The target is DNA polymerase III subunit psi from Shewanella.

Target sequence: MNSYLHAMGITEWQPKSAQITEGLWLLSDNSAEVSLEHPLVQEVLKLLDVDSRDCQIASSDTAAKIASANVLWDMRAQAQTGRLRSQPLPMLCQSAQGKRDLWQQIWQLQVQQQQ

Starting nanobody, numbered sequentially along the chain: EVQLVESGGGLVQAGGSLGLSCSASGLTFSEYSYGWYRQAPGKQREFVARIYRLNITAYADTVKGRFTISRDNAKNTVYLQMNSLKPEDTAVYYCSSRRLGEDDYWGQGTLVTVSS

Folding the sequences together gives this model.
Amino acid sequence: MNSYLHAMGITEWQPKSAQITEGLWLLSDNSAEVSLEHPLVQEVLKLLDVDSRDCQIASSDTAAKIASANVLWDMRAQAQTGRLRSQPLPMLCQSAQGKRDLWQQIWQLQVQQQQ
Amino acid sequence: EVQLVESGGGLVQAGGSLGLSCSASGLTFSEYSYGWYRQAPGKQREFVARIYRLNITAYADTVKGRFTISRDNAKNTVYLQMNSLKPEDTAVYYCSSRRLGEDDYWGQGTLVTVSS
Repeated sequence: MNSYLHAMGITEWQPKSAQITEGLWLLSDNSAEVSLEHPLVQEVLKLLDVDSRDCQIASSDTAAKIASANVLWDMRAQAQTGRLRSQPLPMLCQSAQGKRDLWQQIWQLQVQQQQ
Repeated sequence: EVQLVESGGGLVQAGGSLGLSCSASGLTFSEYSYGWYRQAPGKQREFVARIYRLNITAYADTVKGRFTISRDNAKNTVYLQMNSLKPEDTAVYYCSSRRLGEDDYWGQGTLVTVSS
């Protein structure tokens, strides 16, 4: 433990995954509905070959400030941004069609990479 | 032994452009994501951009719209195209490689100086 650095409170430079500045964002109307530990989120990140340490979740005013180029997956009901788009996570979990549509988007990214 | 070697740094006037390259060896290039980080004198190293295996990209807010990261798996090379350069972009630029479950690898850096 770096007690001296913790007493200073500001100079401990070792970013944790919760403090990452890398700009991959998951958007939701209600951030309580989305977790990086959620099984479906984990499955999507695995298929994209994206480390969850690089991801953050945003909703409300924070989501409005995020450039669309940094939005990985938009799960807002009315959103039109992101590399991936789907309905809100609780509804997606109950929707075979919603999941198929999402898998097709992922598959297209994978096909583009194989070229 | 994994090696990441940055090149392309130099002196450039504000408003100008510069392209950086990172050559990777000793790894299976296509299995990694690659990032650019920079460190200005007296400051902490900061994230600039990262490119993932499926060509998903992410950028720091300070460089969005000006910098573009890309990769060429056939040449084992990652690029950072820097446009509309500002004196604040002056730093040593480092290439990093990452694969899940492994420590990051780092290059030794290339200096970029942007004069006003």

All structures and binding outcomes described here are computed predictions, not measurements.

The first mutant changes the binder's tyrosine 52 to phenylalanine, isoleucine 56 to valine and threonine 57 to tyrosine, all in CDR2. In the parent, the starting design, Tyr52 lies against target Leu24, Val50 and Asp54 and hydrogen-bonds to Asp54. Ile56 meets target Leu48 and Leu72, while Thr57 only grazes the surface. Predicted binding is greatly diminished. No reliable bound arrangement emerges, so the loss cannot be traced to one mutation.

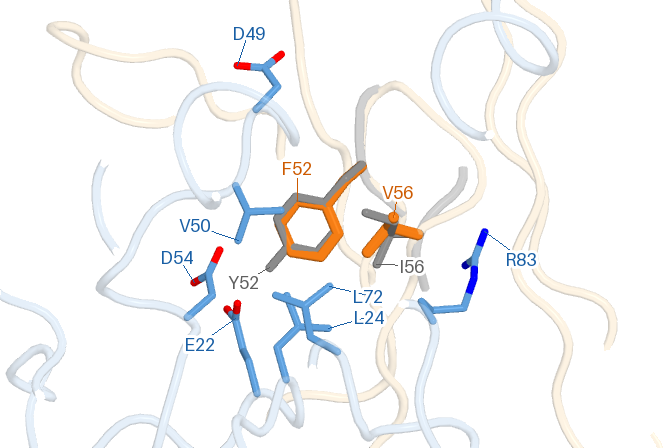
Tyrosine 52 to phenylalanine and isoleucine 56 to valine, overlaid on the parent's pose, with old side chains gray, new ones orange and target residues, including Leu24, Val50 and Leu72, blue. Only one of the repeated predictions is pictured each time, with dashes for its possible hydrogen bonds; the text goes by what most predictions agree on, which may be fewer bonds.

The next mutant takes tyrosine 52 to serine, leucine 54 to tyrosine and leucine 100 to isoleucine. Leu54 of CDR2 rests on target Leu48, Gln110 and Gln113, all helical residues, and Leu100 of CDR3 on target Asp51. This variant is expected to bind more weakly than the parent. Its placement is uncertain, but serine may be too small to cover the nonpolar patch beneath Tyr52.

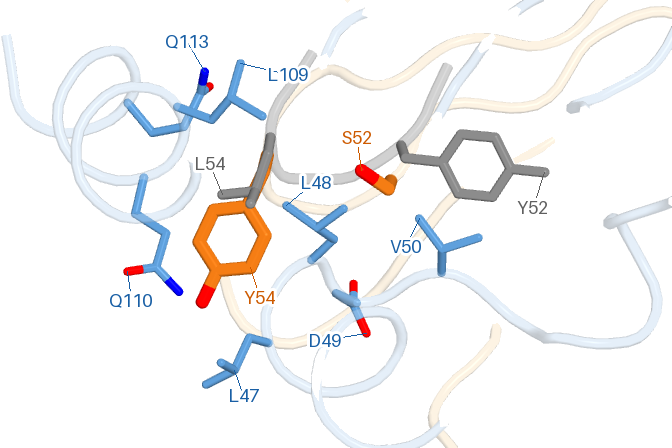
Leucine 54 to tyrosine and tyrosine 52 to serine, near target Leu48, Val50 and Gln110.

Glutamate 31 to arginine is combined with leucine 54 to asparagine and asparagine 55 to glycine. Glu31 of CDR1 has no lasting contact, whereas Leu54 touches target Gln113 and Asn55 hydrogen-bonds to it. With these mutations introduced, predicted affinity falls sharply. The complex is poorly defined, perhaps because a nonpolar contact and a hydrogen-bonding side chain are removed together.

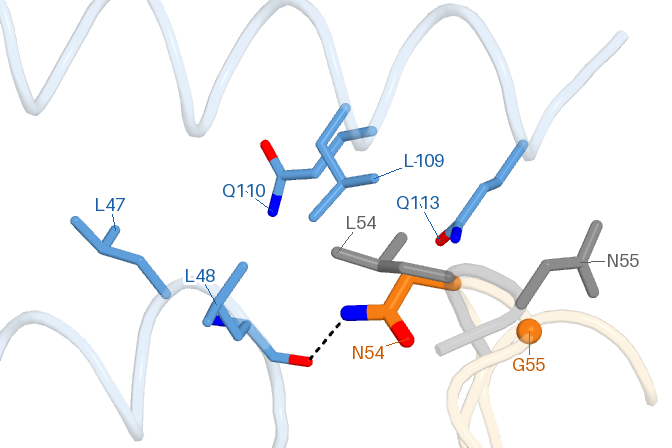
Leucine 54 to asparagine and asparagine 55 to glycine, near target Leu48, Gln110 and Gln113.

Tyrosine 52 to serine and leucine 54 to tyrosine return, now with alanine 58 to lysine. Ala58 of CDR2 fits against target Gly23 and Leu24. The predicted effect on binding, judged against the parent, is a large reduction. No dependable pose is found, and lysine may add to the trouble by crowding a site occupied by a methyl group.

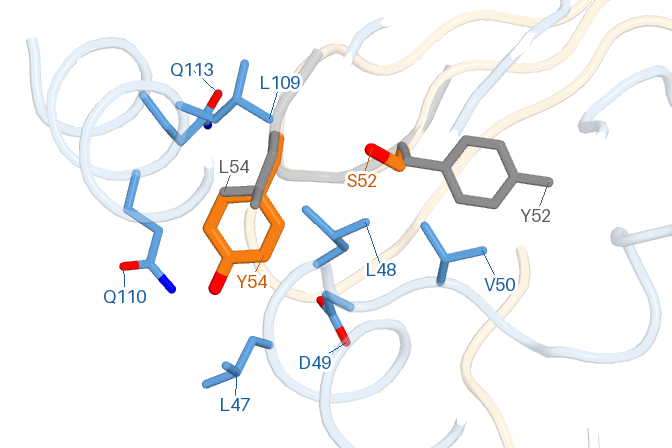
Leucine 54 to tyrosine and tyrosine 52 to serine, overlaid on the parent's pose beside target Leu48, Val50 and Gln113.

Here arginine 53 to valine and aspartate 104 to glutamate are examined. The binder's Arg53, in CDR2, lies against target Asp49 in a salt bridge and makes a backbone hydrogen bond to target Gln113. Asp104 of CDR3 has no steady partner. Predicted binding is greatly enhanced, and this mutant becomes the parent.

Val53 keeps the packing and the backbone bond, while Glu104 just reaches target Ala18. The binder shifts, and its framework Tyr37 loses a hydrogen bond to target Glu22. The salt bridge thus appears dispensable, as exposed ion pairs often are. Compact valine may let the loop settle better, although the two mutations are not tested separately.

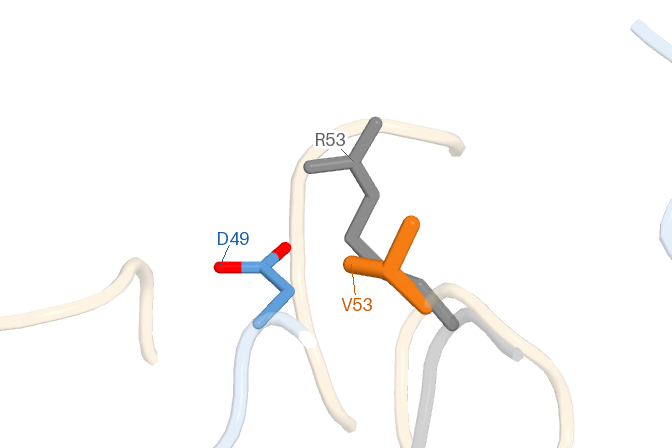
Arginine 53 to valine, beside target Asp49.

On this new parent, leucine 54 to tyrosine joins arginine 98 to asparagine and leucine 100 to valine. Leu54 and Leu100 still meet target Leu48 and Asp51, respectively. Arg98 of CDR3 forms a salt bridge with target Asp54, despite the like charge of target Arg53 nearby. The variant is expected to bind far more weakly than the parent. Its contacts cannot be assigned, but losing that bridge is a plausible cause.

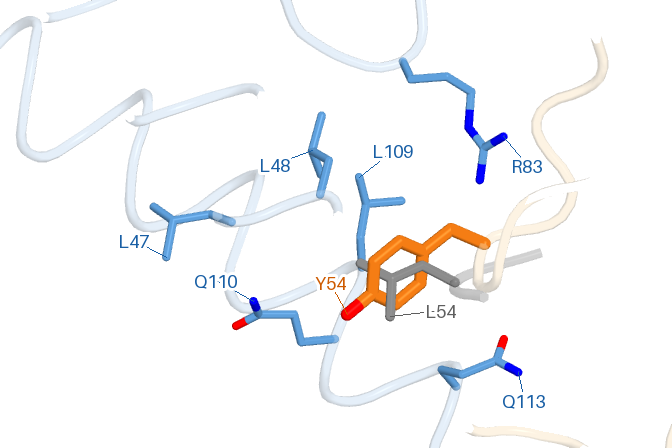
Leucine 54 to tyrosine, among target Leu48, Gln110 and Gln113.

A CDR3 mutant carries glycine 101 to alanine and aspartate 103 to glutamate. Gly101 brushes target Asp51, and Asp103 makes no persistent contact. With both introduced, computed affinity falls. The pose moves, and neither new residue holds on to the target. The contacts explain little, though glycine may permit a loop shape that alanine resists.

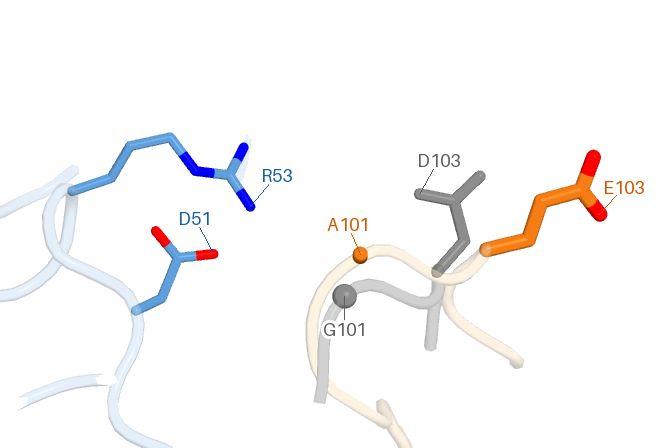
Aspartate 103 to glutamate and glycine 101 to alanine, with target Asp51 and Arg53.

Within CDR2, arginine 50 to valine accompanies tyrosine 52 to arginine and valine 53 to tyrosine. Arg50 now only skims target Asp54, Tyr52 covers target Leu24 and Val50, and Val53 leans on target Asp49. The modelled effect on binding is a large reduction. The mutant finds no convincing position, possibly because Arg52 brings a charge onto nonpolar side chains.

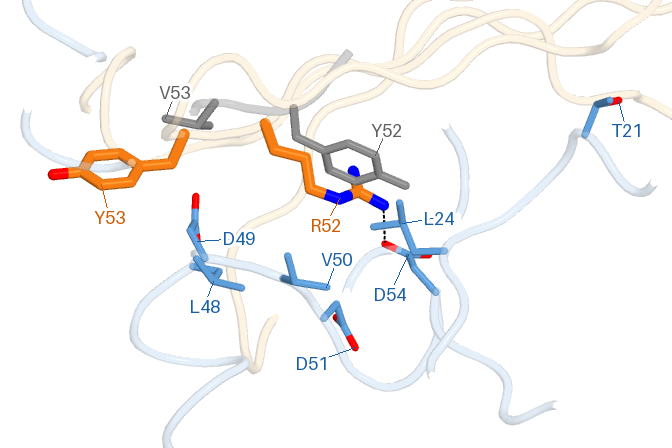
Tyrosine 52 to arginine and valine 53 to tyrosine, near target Leu24, Asp49 and Val50.

Leucine 54 to methionine is examined together with glutamate 102 to tryptophan. Leu54 sits on the target's helical patch, and Glu102 of CDR3 lightly touches target Arg53. Predicted binding is strongly diminished. With no trustworthy pose, methionine's flexibility and tryptophan's bulk both remain possible explanations.

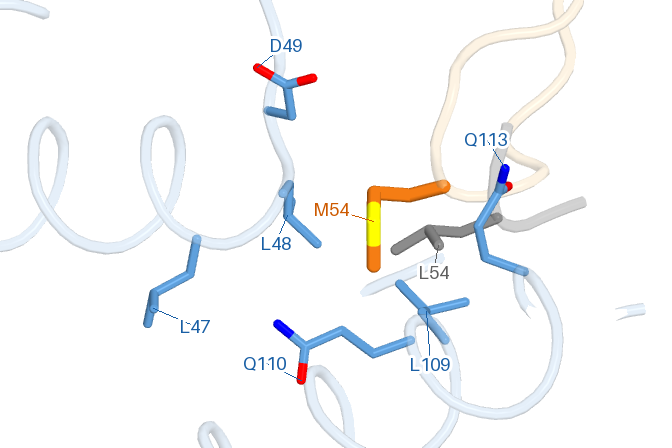
Leucine 54 to methionine, beside target Leu48, Gln110 and Gln113.

Another mutant pairs tyrosine 52 to asparagine with threonine 57 to phenylalanine. Tyr52 spans target Leu24, Val50 and Asp54, whereas Thr57 has marginal contact with target Leu24 and Arg83. Much weaker binding than the parent's is expected. The bound geometry is unresolved, but asparagine, like serine, probably cannot replace the ring's broad surface.

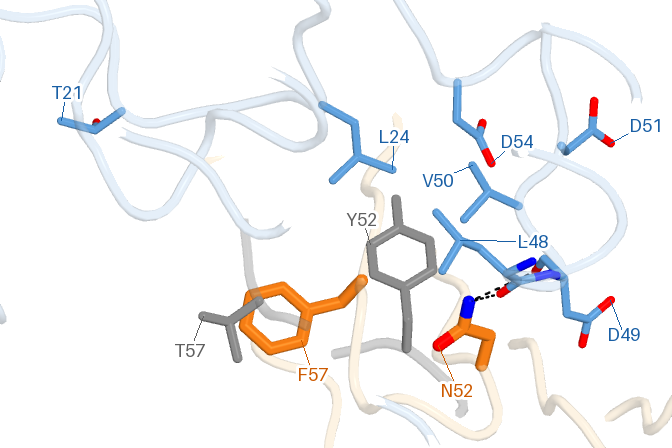
Tyrosine 52 to asparagine and threonine 57 to phenylalanine, with target Leu24, Val50 and Asp54.

Next come arginine 50 to tyrosine, asparagine 55 to isoleucine and tyrosine 59 to aspartate. These CDR2 residues make only glancing contact with the target: Arg50 at Asp54, Asn55 at Arg83 and Gln113, and Tyr59 at Glu22, Gly23 and Asn70. With the three introduced, predicted affinity drops steeply. No clear pose results, though repulsion between Asp59 and target Glu22 could contribute.

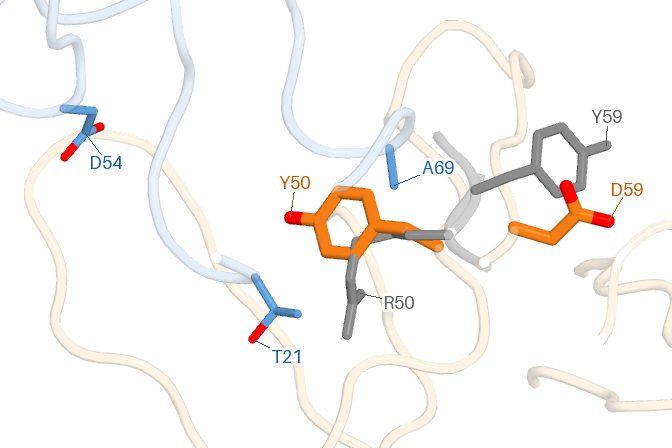
Tyrosine 59 to aspartate and arginine 50 to tyrosine, with target Thr21, Asp54 and Ala69.

Valine 53 to isoleucine is tried with tyrosine 59 to arginine and aspartate 103 to tyrosine. Val53 engages target Asp49 and Gln113, Tyr59 skirts the surface, and Asp103 has no regular partner. The computed effect on binding, relative to the parent, is a large reduction. The complex is too uncertain to reveal why.

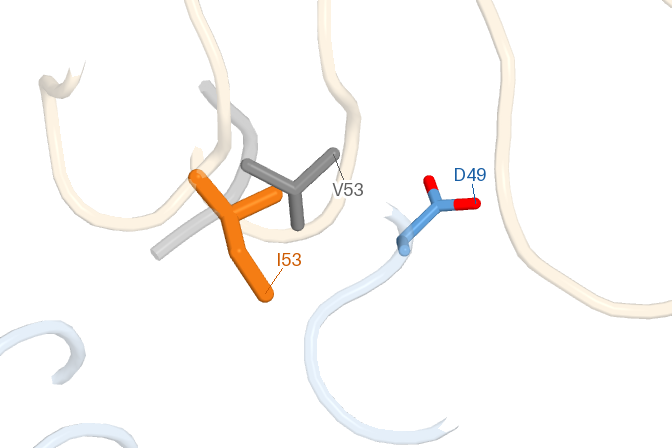
Valine 53 to isoleucine, beside target Asp49.

Here tyrosine 52 to phenylalanine, leucine 54 to tyrosine and tyrosine 59 to threonine are examined. Tyr52 hydrogen-bonds to target Asp54, Leu54 contacts target Leu48, Gln110 and Gln113, and Tyr59 scarcely reaches target Asn70. Predicted binding is enhanced, and this mutant becomes the parent.

Phe52 gives up the hydrogen bond but stays against target Leu24, Val50 and Asp54, suggesting that the ring matters more than its hydroxyl. Tyr54 keeps leucine's partners, and its polar-tipped ring may suit their mixed character. Thr59 makes a backbone hydrogen bond to target Asn70, and Ile56 gains contact with target Leu24. No single mutation can be credited. Phe52 and Tyr54 both appear in earlier losing mutants, so their value may depend on the surrounding sequence.

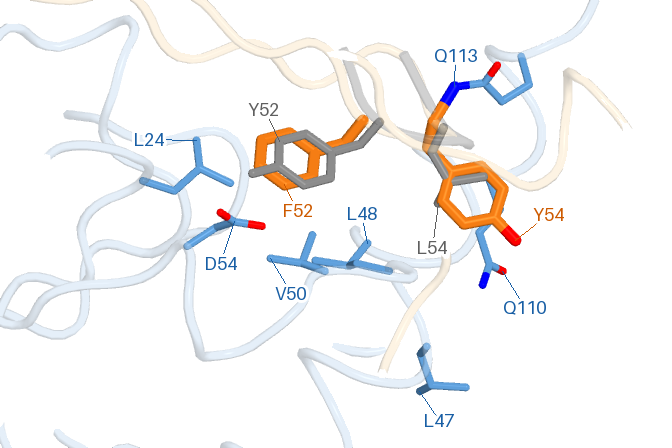
Tyrosine 52 to phenylalanine and leucine 54 to tyrosine, with target Leu24, Leu48, Val50 and Gln113.

The following mutant changes tyrosine 54 to phenylalanine, arginine 98 to leucine and glutamate 102 to asparagine. Tyr54 occupies the helical patch. Arg98 pairs with target Asp54 and lies along target Arg53, to which Glu102 makes a backbone hydrogen bond. The variant is expected to bind far more weakly than the parent. It cannot be placed reliably, but the loss again fits a role for the Arg98 salt bridge.

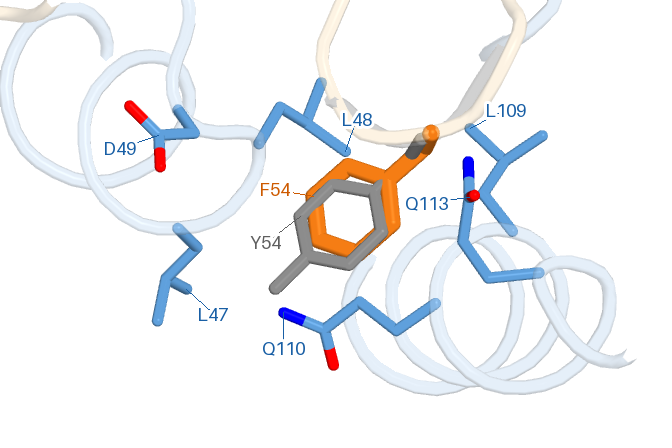
Tyrosine 54 to phenylalanine, overlaid on the parent's pose near target Leu48, Gln110 and Gln113.

Tyrosine 54 to aspartate is paired with leucine 100 to threonine. Tyr54 covers target Leu48, and Leu100 now rests on target Asp49 and Asp51. With these introduced, modelled affinity falls sharply. No well-defined complex appears. Both replacements offer less nonpolar surface, and the new aspartate may be repelled by target Asp49.

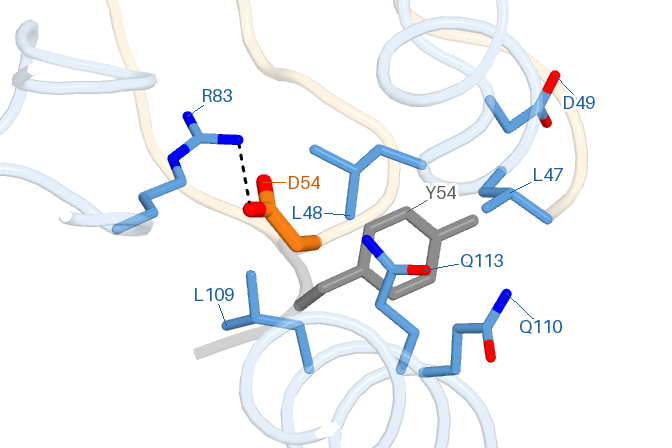
Tyrosine 54 to aspartate, near target Leu48, Asp49 and Gln110.

Tyrosine 54 to phenylalanine recurs with threonine 59 to alanine. Tyr54 lies against target Leu48, Gln110 and Gln113, and Thr59 has its backbone bond to target Asn70. The predicted effect on binding is a large reduction. Yet Phe54 keeps those partners, adding target Asp49 and a backbone bond to Gln113, and Ala59 retains the bond to Asn70. Elsewhere, Ile56 loses target Leu72 and Leu100 loses target Asp49. Looser packing away from the mutations may contribute, but the contacts hardly explain so large a loss.

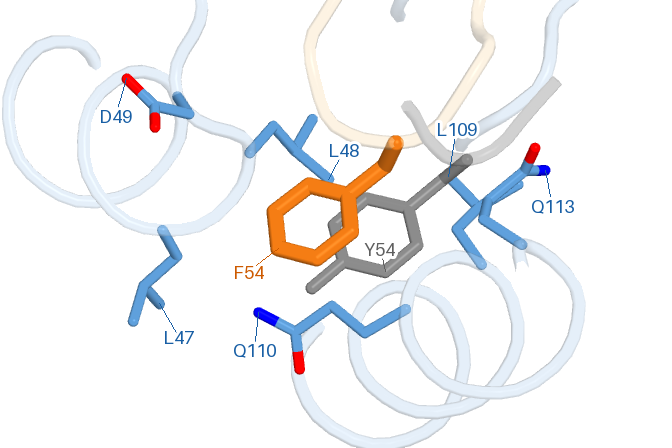
Tyrosine 54 to phenylalanine, among target Leu48, Asp49, Gln110 and Gln113.

At the same sites, which face target Leu48 and Asn70 respectively, tyrosine 54 to arginine and threonine 59 to valine are examined. Computed binding is greatly diminished. The new contacts are indeterminate, but a flexible, charged arginine may cover the target's leucine less well than a ring does.

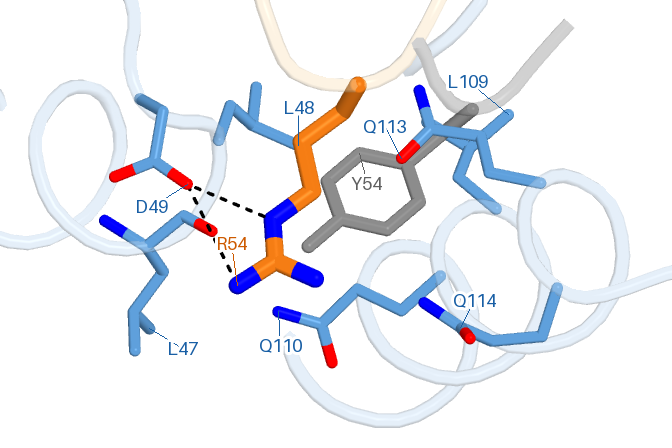
Tyrosine 54 to arginine, near target Leu48, Gln110 and Gln113.

Arginine 50 to asparagine is combined with leucine 100 to valine. Arg50 grazes target Asp54, and Leu100 meets target Asp49 and Asp51. This variant is expected to show weaker binding than the parent. Asn50 remains peripheral, while Val100 keeps both aspartates and adds target Val50 as the binder shifts. The added contact may reflect a rearrangement that worsens the overall fit.

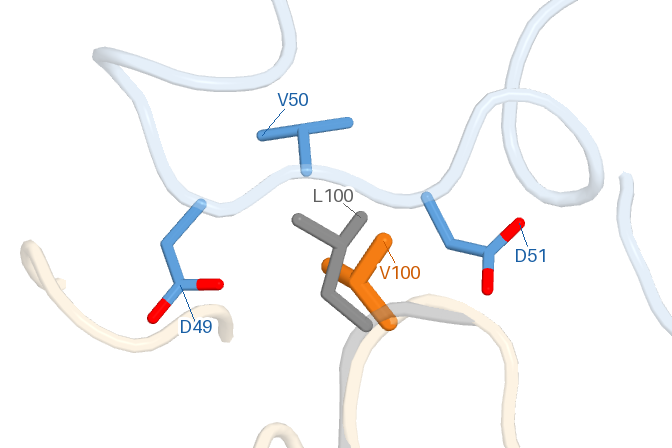
Leucine 100 to valine beside target Asp49, Val50 and Asp51, with the parent overlaid on the new pose.

Asparagine 55 to leucine is tried with arginine 98 to tryptophan. Asn55 rests on target Gln113, while Arg98 contacts target Arg53 and bridges to target Asp54. With both introduced, predicted affinity falls steeply. No credible pose remains, and tryptophan's inability to form the salt bridge is one likely reason.

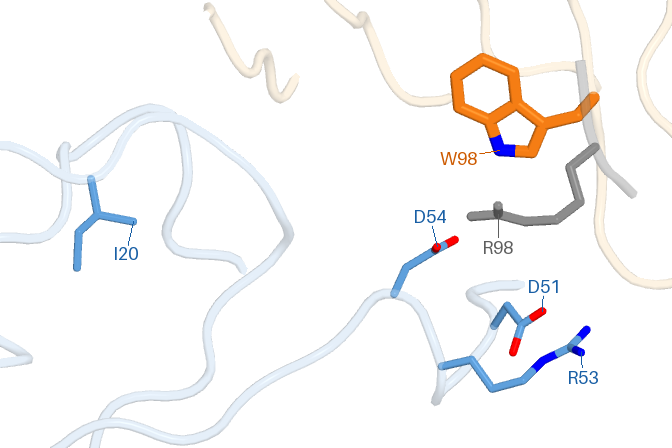
Arginine 98 to tryptophan, near target Asp51, Arg53 and Asp54.

The best design overall carries tyrosine 52 to phenylalanine, arginine 53 to valine, leucine 54 to tyrosine, tyrosine 59 to threonine and aspartate 104 to glutamate. It is predicted to bind far better than the starting nanobody, with moderate confidence in the modelled interface.

Final sequence: EVQLVESGGGLVQAGGSLGLSCSASGLTFSEYSYGWYRQAPGKQREFVARIFVYNITATADTVKGRFTISRDNAKNTVYLQMNSLKPEDTAVYYCSSRRLGEDEYWGQGTLVTVSS

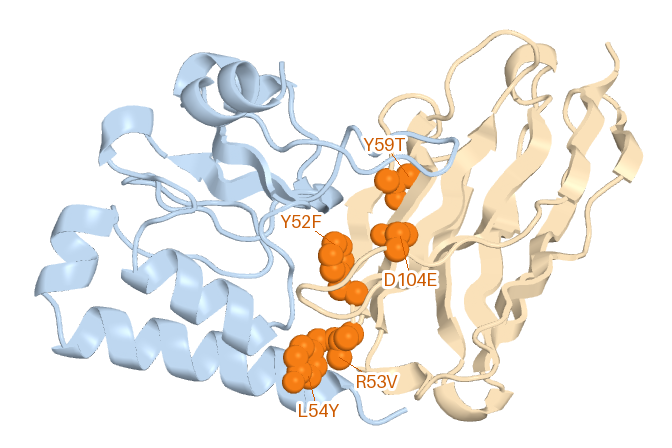
The final complex, with the target pale blue, the binder pale orange and side chains that differ from the start as orange spheres.

Against this target, the predictions favor a largely nonpolar CDR2. They prefer an aromatic ring at binder position 52 over target Leu24 and Val50, compact valine at 53 beside target Asp49, and tyrosine at 54 against target Leu48, Gln110 and Gln113. Binder Ile56 extends this surface to target Leu72, small Ala58 fits against target Gly23, and Thr59 makes a backbone bond to target Asn70. In CDR3, they favor Arg98 paired with target Asp54, Leu100 against target Asp49 and Asp51, and glycine at 101.

The predictions disfavor small polar or charged residues at binder position 52, charged residues at 54 or 59, a long side chain at 58, and replacement of Arg98. Because every mutant carries several mutations, these preferences are inferred from combinations, and the best-supported choice is to keep Phe52, Val53, Tyr54 and Thr59 together.